User: The target is a bacterial YhcG N-terminal domain-containing protein.

Target sequence: MKALKNNDLYSEIRNVLINSRNETYRAVNTTIIRCYHEIGRIIVEKEQNGNLYAEYGKGVLKELAIKLTEEFGSGFDRSNLSNMRKFYLLYPNFDAVRQNLTWTHYRTVLKIEDKAERDWYLEEASKEGWSSRQLSRQISLLKPEISPAFEMTVLD

Starting minibinder sequence: SSEEVDFEEALMKLARKLAQVLGPGFEDDDADLREFLEDNGLLEEGIKPSKEIVIMFANAILAAVNKNPYYSKELKEKTSKFVNKVLEQVKSQ

Backbone model:
Amino acid sequence: MKALKNNDLYSEIRNVLINSRNETYRAVNTTIIRCYHEIGRIIVEKEQNGNLYAEYGKGVLKELAIKLTEEFGSGFDRSNLSNMRKFYLLYPNFDAVRQNLTWTHYRTVLKIEDKAERDWYLEEASKEGWSSRQLSRQISLLKPEISPAFEMTVLD
Amino acid sequence: SSEEVDFEEALMKLARKLAQVLGPGFEDDDADLREFLEDNGLLEEGIKPSKEIVIMFANAILAAVNKNPYYSKELKEKTSKFVNKVLEQVKSQ
């Protein structure tokens, strides 16, 4: 078997076509995440009228979730609305959203308080192509206080 | 006549169509497609998805496919026809 060096043109065109399919996948992801980001923005702006740091009662999101579920069905439970709200608060600039990541990737990192650490996990997941489950596992291995802990050995 | 549109099945129909458009190398069995839907918050085990979730996903597919300059006009038209038929059934509820 021999290498097909005279197929450099074929390989380049093939990569464009494959990348084009990946761009469509990323566009679907981005559209979905943009919808959740916009919902988060609306919740934040309506709740923050006059006092940005006022305590938000559980009743506001709970009532919203009940009404949205009654009118539109599932998918708008309180937990997901709270995550959409937090997503907007932490990432108000949608242009910074990574197109090859899904809503669950972002939802998973929202529990990490440190911005630099959150961004590191998102960068690694994007670069290494981690699924949301792989991302969650990586967070568990490096941050045992967030999930059931195993003894970790610090290596220098 | 059907009594009620199954929104979960509508999501699965849309996901299968997206996988067909994306071509070989993308997950195309139902388990992988359910994982994709769950990863995007469109589906949760034991919870019936909303009509609005189906509409959002359908519109995301239409926008992404029609935006791609490497897809043929025929593919874009066939995809739009399929997705719009799902939308008609869903919106009639």

All structures and binding outcomes here are computed predictions, with none measured by experiment.

What happens with Leu22→Asp, Phe26→Ala and Asp39→Ile in the binder?

Expert: Leu22 sits in the first helix, Phe26 in the following loop and Asp39 in the second helix. None has dependable contacts, since the starting binder cannot be reliably placed on the target. This design ranks worse, and the start remains the incumbent. The variant's placement is also uncertain, so no contact explains the decline.

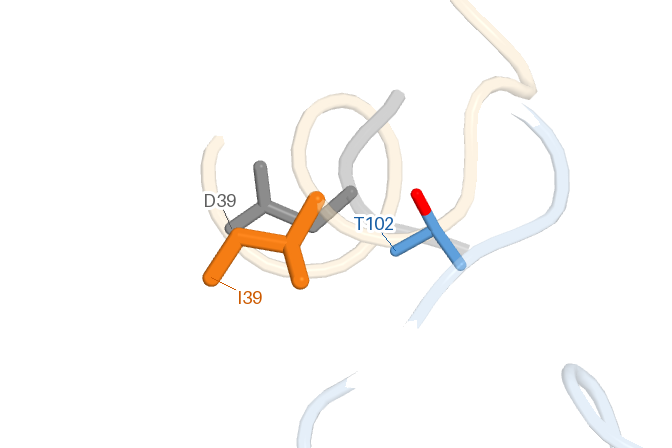
Binder Asp39→Ile is overlaid near target Thr102, with the old side chain gray, the new one orange and the target residue blue. These views use one predicted model apiece and draw its polar contacts as dashes; some don't hold up in repeat predictions, and the text doesn't count them.

User: What about Ile53→Pro?

Expert: Ile53 lies in the binder's third helix, with no assignable partner. The ranking is essentially unchanged, and isoleucine stays. Proline tends to disrupt helices, but with neither design convincingly docked, this says little about what the position tolerates.

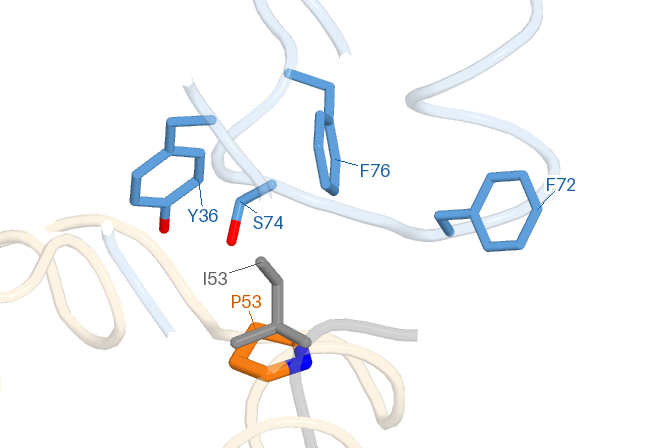
Binder Ile53→Pro is shown with target Tyr36, Phe72, Ser74 and Phe76.

User: And Glu38→Phe, Ile47→Gln and Tyr70→Arg?

Expert: Glu38 belongs to the binder's second helix and the others to loops, all without established contacts. Predicted binding stays about level, so the incumbent stands. There is still no trustworthy interface in which to judge the new side chains.

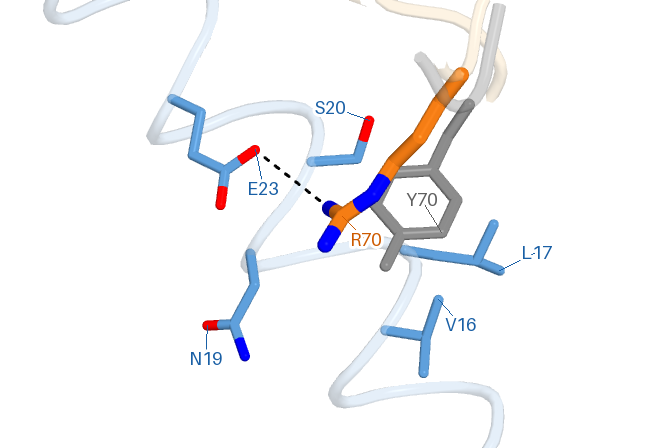
Binder Tyr70→Arg appears beside target Val16, Leu17, Asn19, Ser20 and Glu23.

User: How do Glu38→Lys, Asp39→Glu and Asn40→Leu fare?

Expert: These neighbors in the binder's second helix have no defined partners beforehand. Together the substitutions are predicted to boost binding greatly, and all enter the new incumbent.

Binder Glu39 hydrogen-bonds to target Thr102, His105 and Ser132, while its backbone bonds to Thr102 and Thr104. Binder Leu40 nestles against target Tyr25, Asn29 and Ile32, and binder Lys38 engages target Thr104 through its backbone. Glutamate's extra methylene may let it reach a polar site that aspartate cannot, while leucine plausibly suits the greasier patch alongside. No substitution can be credited alone.

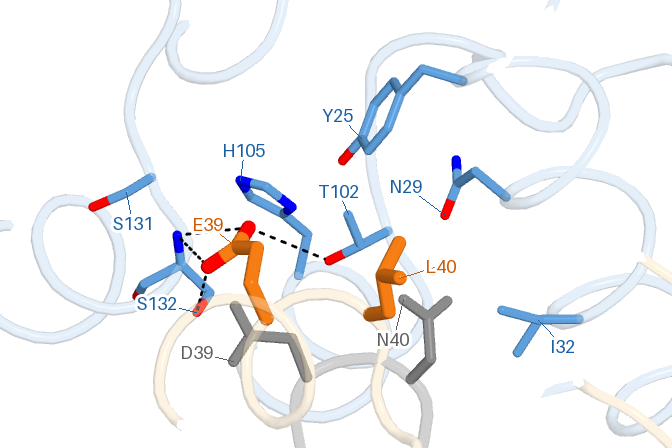
Binder Asp39→Glu and Asn40→Leu are shown with target Tyr25, Asn29, Ile32, Thr102, His105 and Ser132.

User: What do Glu35→Asp, Glu39→Arg and Val65→Ile do?

Expert: In the binder's second helix, Glu35 forms a salt bridge with target Arg133, and Glu39 holds the polar site. Val65, in the third, grazes target Thr24. The design ranks far worse and is discarded. It has no reliable docking, perhaps because bulky, positive arginine cannot accept hydrogen bonds as glutamate does. The shorter Asp35 could also contribute.

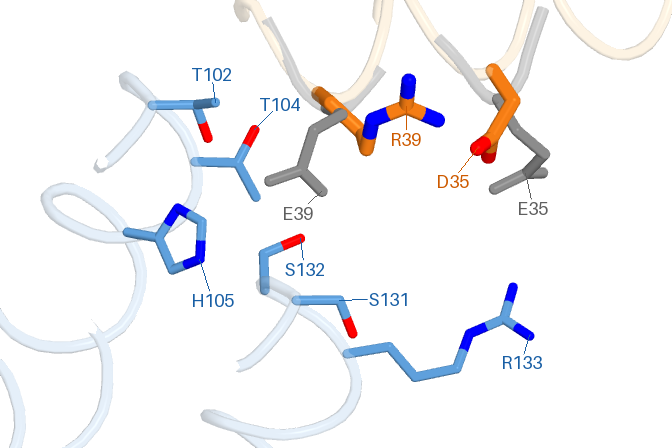
Binder Glu39→Arg and Glu35→Asp are drawn with target Thr102, Thr104, His105, Ser132 and Arg133.

User: What about Glu35→Leu, Phe36→Arg and Leu40→His?

Expert: Along the binder's second helix, Glu35 pairs with target Arg133, Phe36 leans on target Tyr25, and Leu40 meets target Tyr25, Asn29 and Ile32. The combination is predicted to diminish binding, so the incumbent stays.

Leu35 has no lasting contact, although Arg36 still touches target Tyr25, now joined by binder Phe26. His40 keeps leucine's partners, hydrogen-bonds to target Tyr25 and Asn29, and reaches Thr102. These additions may not repay the lost salt bridge and the cost of taking polar groups out of water.

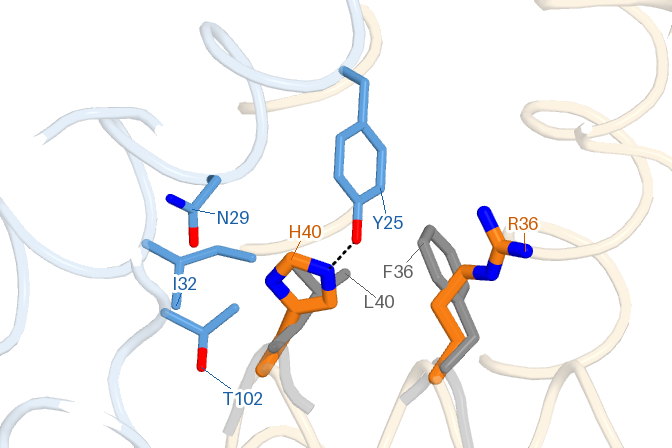
Binder Leu40→His and Phe36→Arg appear with target Tyr25, Asn29, Ile32 and Thr102.

User: And Leu40→Ala, Leu42→Phe and Glu44→Ile?

Expert: Binder Leu40 covers the patch around target Ile32. In the following binder loop, Leu42 also touches that isoleucine, and Glu44 makes a salt bridge with target Arg107. This design ranks much worse and is dropped. No dependable complex emerges. Alanine may leave a cavity, phenylalanine may crowd its neighbors, and isoleucine cannot pair with a charge, but these effects are inseparable here.

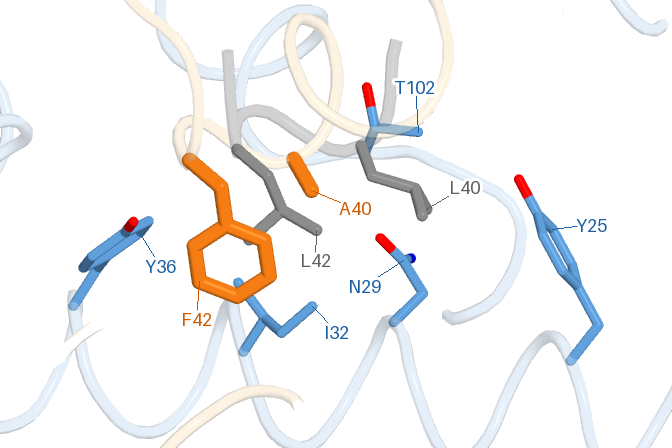
Binder Leu40→Ala and Leu42→Phe are shown with target Tyr25, Asn29, Ile32, Tyr36 and Thr102.

User: What does Leu18→Phe do?

Expert: Leu18, in the binder's first helix, rests against target Val28. The substitution is predicted to boost binding and joins the incumbent. Phe18 keeps that contact and adds target Tyr25, suggesting that the larger ring covers this hydrophobic helix face more fully. Elsewhere, binder Ser50 gains target Phe76, while binder Leu22 leaves target Arg21 and binder Tyr71 loses its hydrogen bond to target Thr24.

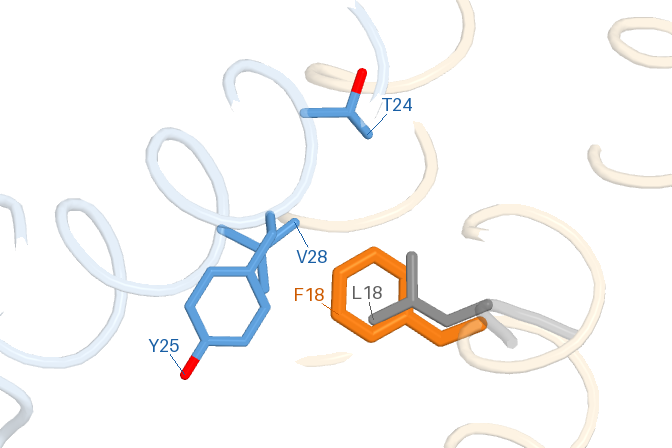
Binder Leu18→Phe is drawn beside target Thr24, Tyr25 and Val28.

User: How about Glu39→Arg, Ser50→Thr and Tyr70→Asp?

Expert: Binder Glu39 bonds to target Thr102, Thr104, His105 and Ser132. In the binder's loops, Ser50 touches target Gly75 and Phe76, and Tyr70 covers target Val16, Leu17 and Ser20. Predicted binding diminishes sharply, and the incumbent holds. The variant cannot be placed with confidence. Both designs carrying Arg39 behave this way, which casts suspicion on it, though neither isolates it.

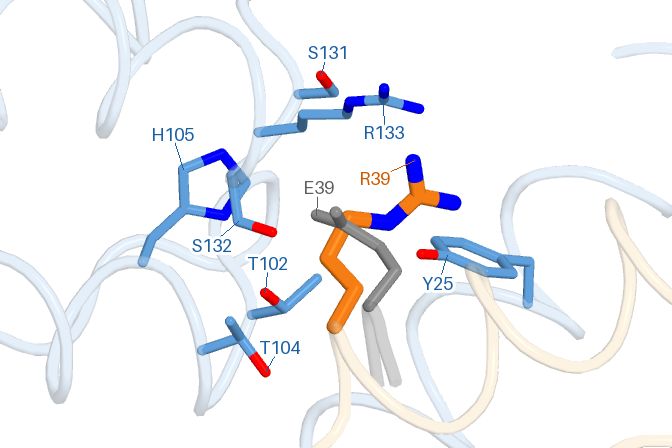
Binder Glu39→Arg is overlaid near target Tyr25, Thr102, Thr104, His105, Ser132 and Arg133.

User: And Tyr70→Asn by itself?

Expert: The binder's loop tyrosine lies across target Val16, Leu17 and Ser20. The design ranks about the same, so Tyr70 stays. Asn70 retains only target Ser20, now with a hydrogen bond. Binder Ile53 gains target Tyr36, and binder Tyr71 bonds to target Thr24 again. These gains may offset the lost hydrophobic contact.

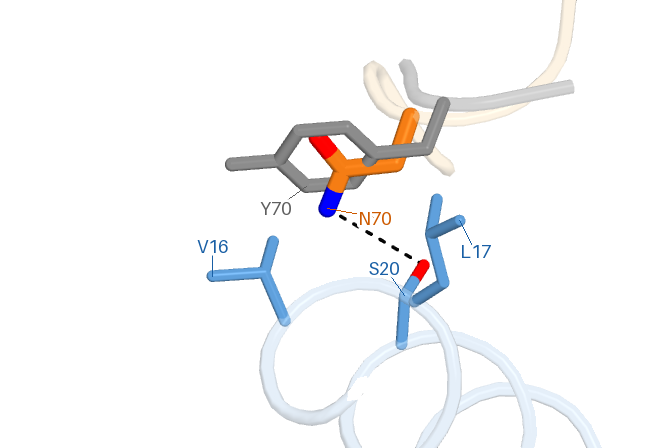
Binder Tyr70→Asn appears with target Val16, Leu17 and Ser20.

User: What comes of Leu22→Ile, Met56→Lys and Asn68→Phe?

Expert: Binder Leu22 touches target Thr24 and Tyr25, and Met56, in the binder's third helix, sits against target Ile32, Cys35 and Tyr36. Binder loop residue Asn68 hydrogen-bonds to target Thr24 and the Ser20 backbone. The design ranks far worse and is set aside, with no credible docking. Lysine may bring a charge into a hydrophobic patch, and phenylalanine cannot reproduce the amide's bonds. Isoleucine's different branching could matter too.

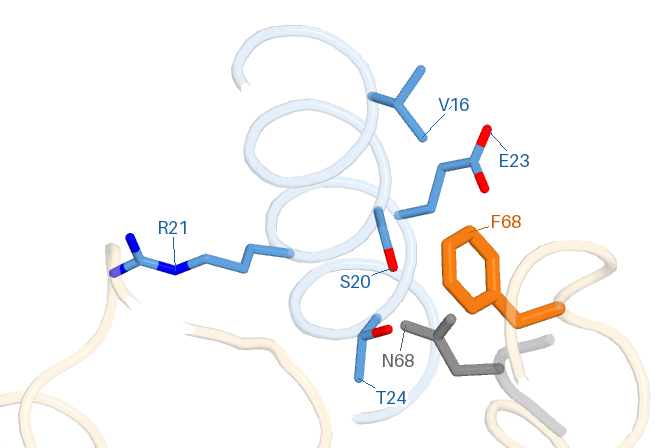
Binder Asn68→Phe is shown with target Val16, Ser20, Arg21, Glu23 and Thr24.

User: What about reverting with Lys38→Glu?

Expert: Binder Lys38 uses only its backbone to bond with target Thr104. Predicted binding hardly moves, and the incumbent keeps lysine. Glu38 preserves that bond and adds a salt bridge to target Arg133, while binder Phe18 picks up target Thr24. Either charge seems acceptable, probably because the backbone supplies the contact that matters.

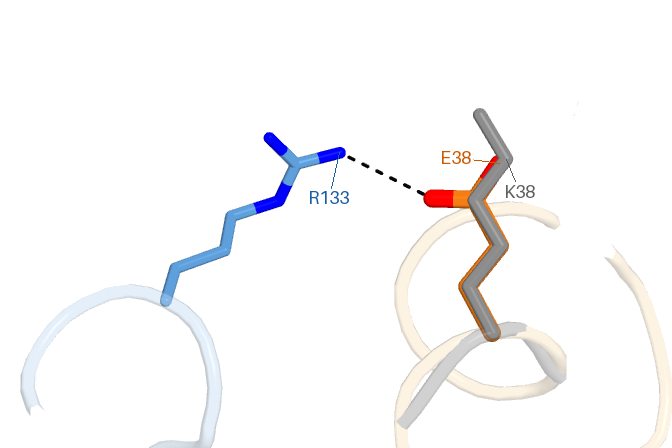
Binder Lys38→Glu is drawn with target Arg133.

User: And Lys38→Glu together with Asp30→Glu and Ser50→Ala?

Expert: Asp30, in the binder's second helix, has no persistent partner. Binder Lys38 has its backbone bond to target Thr104, and binder Ser50 meets target Gly75 and Phe76. This design ranks better and becomes the incumbent, with all three substitutions.

Glu30 remains unengaged, and Glu38 makes only the backbone bond. Ala50 contacts target Phe72 and Phe76, while binder Ile53 gains target Tyr36. A methyl group may suit these aromatic rings better than serine's hydroxyl. The reversion alone is neutral, so Ala50 is a plausible contributor, but its effect is not isolated.

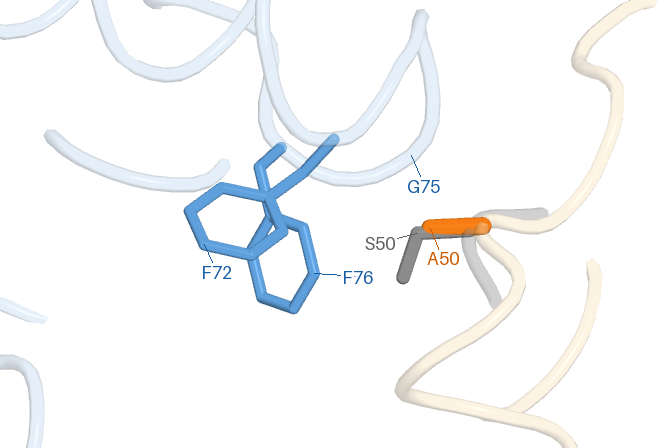
Binder Ser50→Ala appears beside target Phe72, Gly75 and Phe76.

User: How do Ile47→Lys, Tyr70→Asn and Lys73→Glu compare?

Expert: Binder Ile47 touches Ser74 in a target loop, and binder Tyr70 spans target Val16, Leu17 and Ser20. Lys73, in the binder's fourth helix, has no stable contact. The result is roughly a tie, and nothing carries forward.

Lys47 forms a salt bridge with target Asp77, Asn70 bonds to target Ser20, and Glu73 stays unengaged. Binder Tyr71 gains a bond to target Thr24 as binder Glu44 loses its bond to target Asn80. The exchanges may cancel, and salt bridges exposed to water often add little.

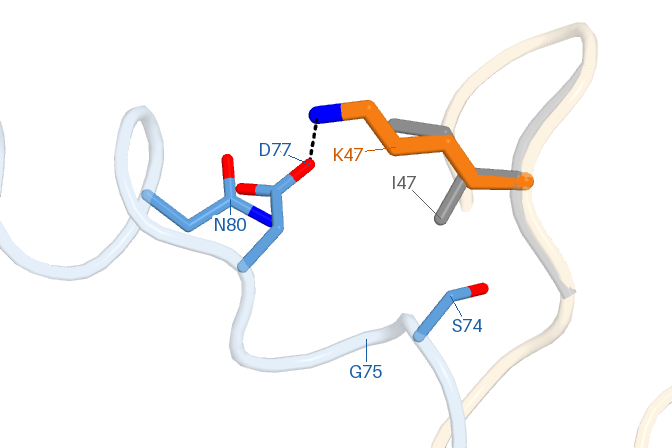
Binder Ile47→Lys is shown with target Ser74, Gly75, Asp77 and Asn80.

User: What about Lys17→Ile?

Expert: Lys17, in the binder's first helix, makes no consistent target contact. The design ranks level with the incumbent and is not adopted. Ile17 finds no partner either, which probably explains the indifference. Elsewhere, binder Met56 gains target Thr31, while binder Glu39 loses a bond to target Thr102 and binder Ala50 leaves target Phe72.

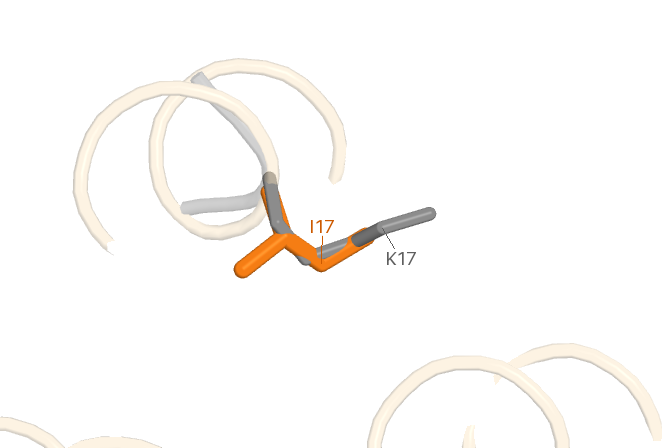
Binder Lys17→Ile is shown with no target residue close enough to draw.

User: And Lys48→Thr?

Expert: This binder loop lysine hydrogen-bonds through its backbone to target Ser74. Predicted binding is much the same, so Lys48 remains. Thr48 keeps the bond and adds a backbone-to-backbone one with target Gly75. Binder Met56 gains target Thr31, and binder Glu44 loses target Asn80. The main chain seems to do the work at position 48.

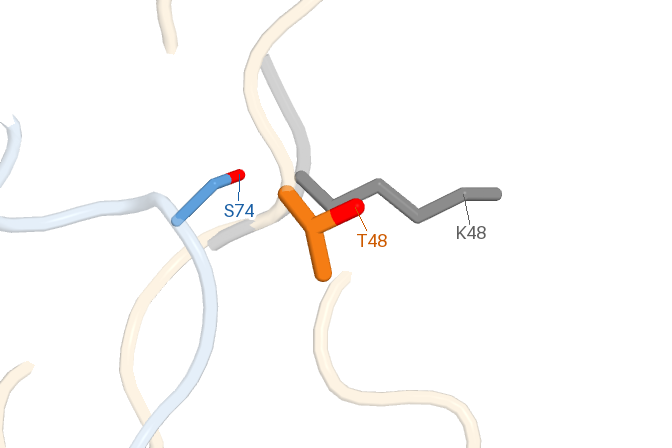
Binder Lys48→Thr is drawn beside target Ser74.

User: What happens with Phe18→Trp, Glu35→Ile and Val65→Leu?

Expert: Binder Phe18 covers target Thr24, Tyr25 and Val28, binder Glu35 pairs with target Arg133, and binder Val65 brushes target Thr24. These substitutions are predicted to diminish binding greatly and are not kept.

Trp18 misses target Tyr25, Ile35 only skims target Arg133, and Leu65 has no regular partner. Binder Leu22 also leaves target Tyr25, and binder Glu39 and Glu44 lose bonds to target Thr102 and Asn80, respectively. New contacts from binder Leu22 to target Arg21 and binder Met56 to target Tyr36 apparently fail to compensate. Tryptophan's bulk may shift the interface, though the missing salt bridge could matter as much.

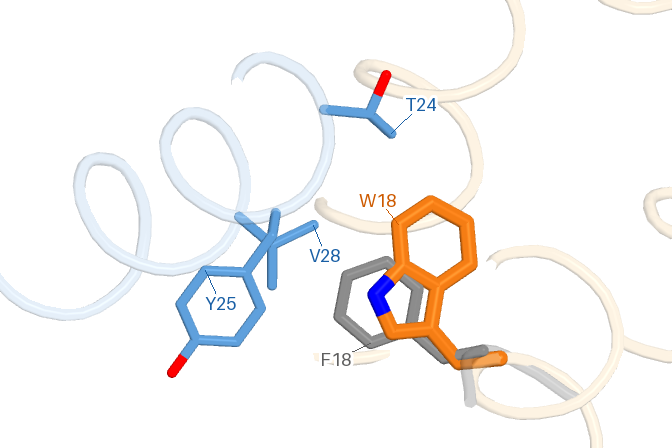
Binder Phe18→Trp appears with target Thr24, Tyr25 and Val28.

User: Which design is best overall, and what does this target want?

Expert: The best carries Leu18→Phe, Asp30→Glu, Asp39→Glu, Asn40→Leu and Ser50→Ala, with position 38 back at its original glutamate. It ranks far better than the start and has a confidently predicted interface.

Final sequence: SSEEVDFEEALMKLARKFAQVLGPGFEDDEADLREFLEELGLLEEGIKPAKEIVIMFANAILAAVNKNPYYSKELKEKTSKFVNKVLEQVKSQ

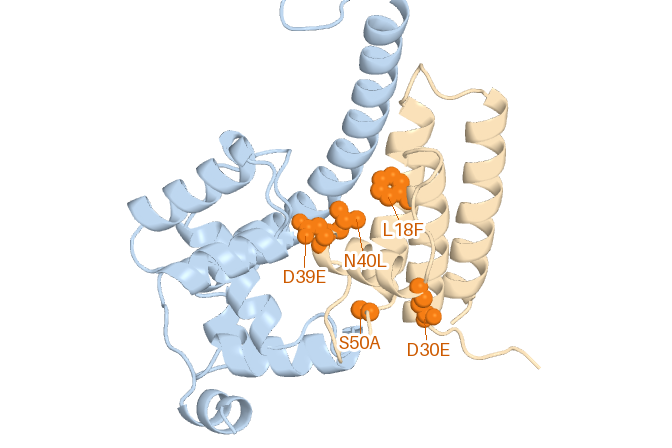
The final complex shows the target in pale blue and the binder in pale orange, with side chains that differ from the start as orange spheres.

The predictions favor hydrophobic coverage of the target helix running through Tyr25, Val28 and Ile32, supplied by binder Phe18, Leu22, Phe36, Leu40, Leu42, Met56, Phe57 and Ala60. Phenylalanine at 18 is the only gain traced to a single substitution. Nearby, small Ala50 and aliphatic Ile53 on the binder meet the aromatic patch around target Phe76.

The favored polar contacts run from binder Glu39 to target Thr102, His105 and Ser132, from binder Glu35 and Glu44 to target Arg133 and Arg107, and from binder Asn68 to target Ser20 and Thr24. Binder positions 17, 38, 48 and 70 each tolerate the substitution tried there alone.

On evidence from combined substitutions, the predictions disfavor arginine at binder position 39, replacing the glutamates at 35 and 44, shrinking Leu40, putting polar or charged groups at 36, 40 or 56, and adding bulk with Trp18, Phe42 or Phe68.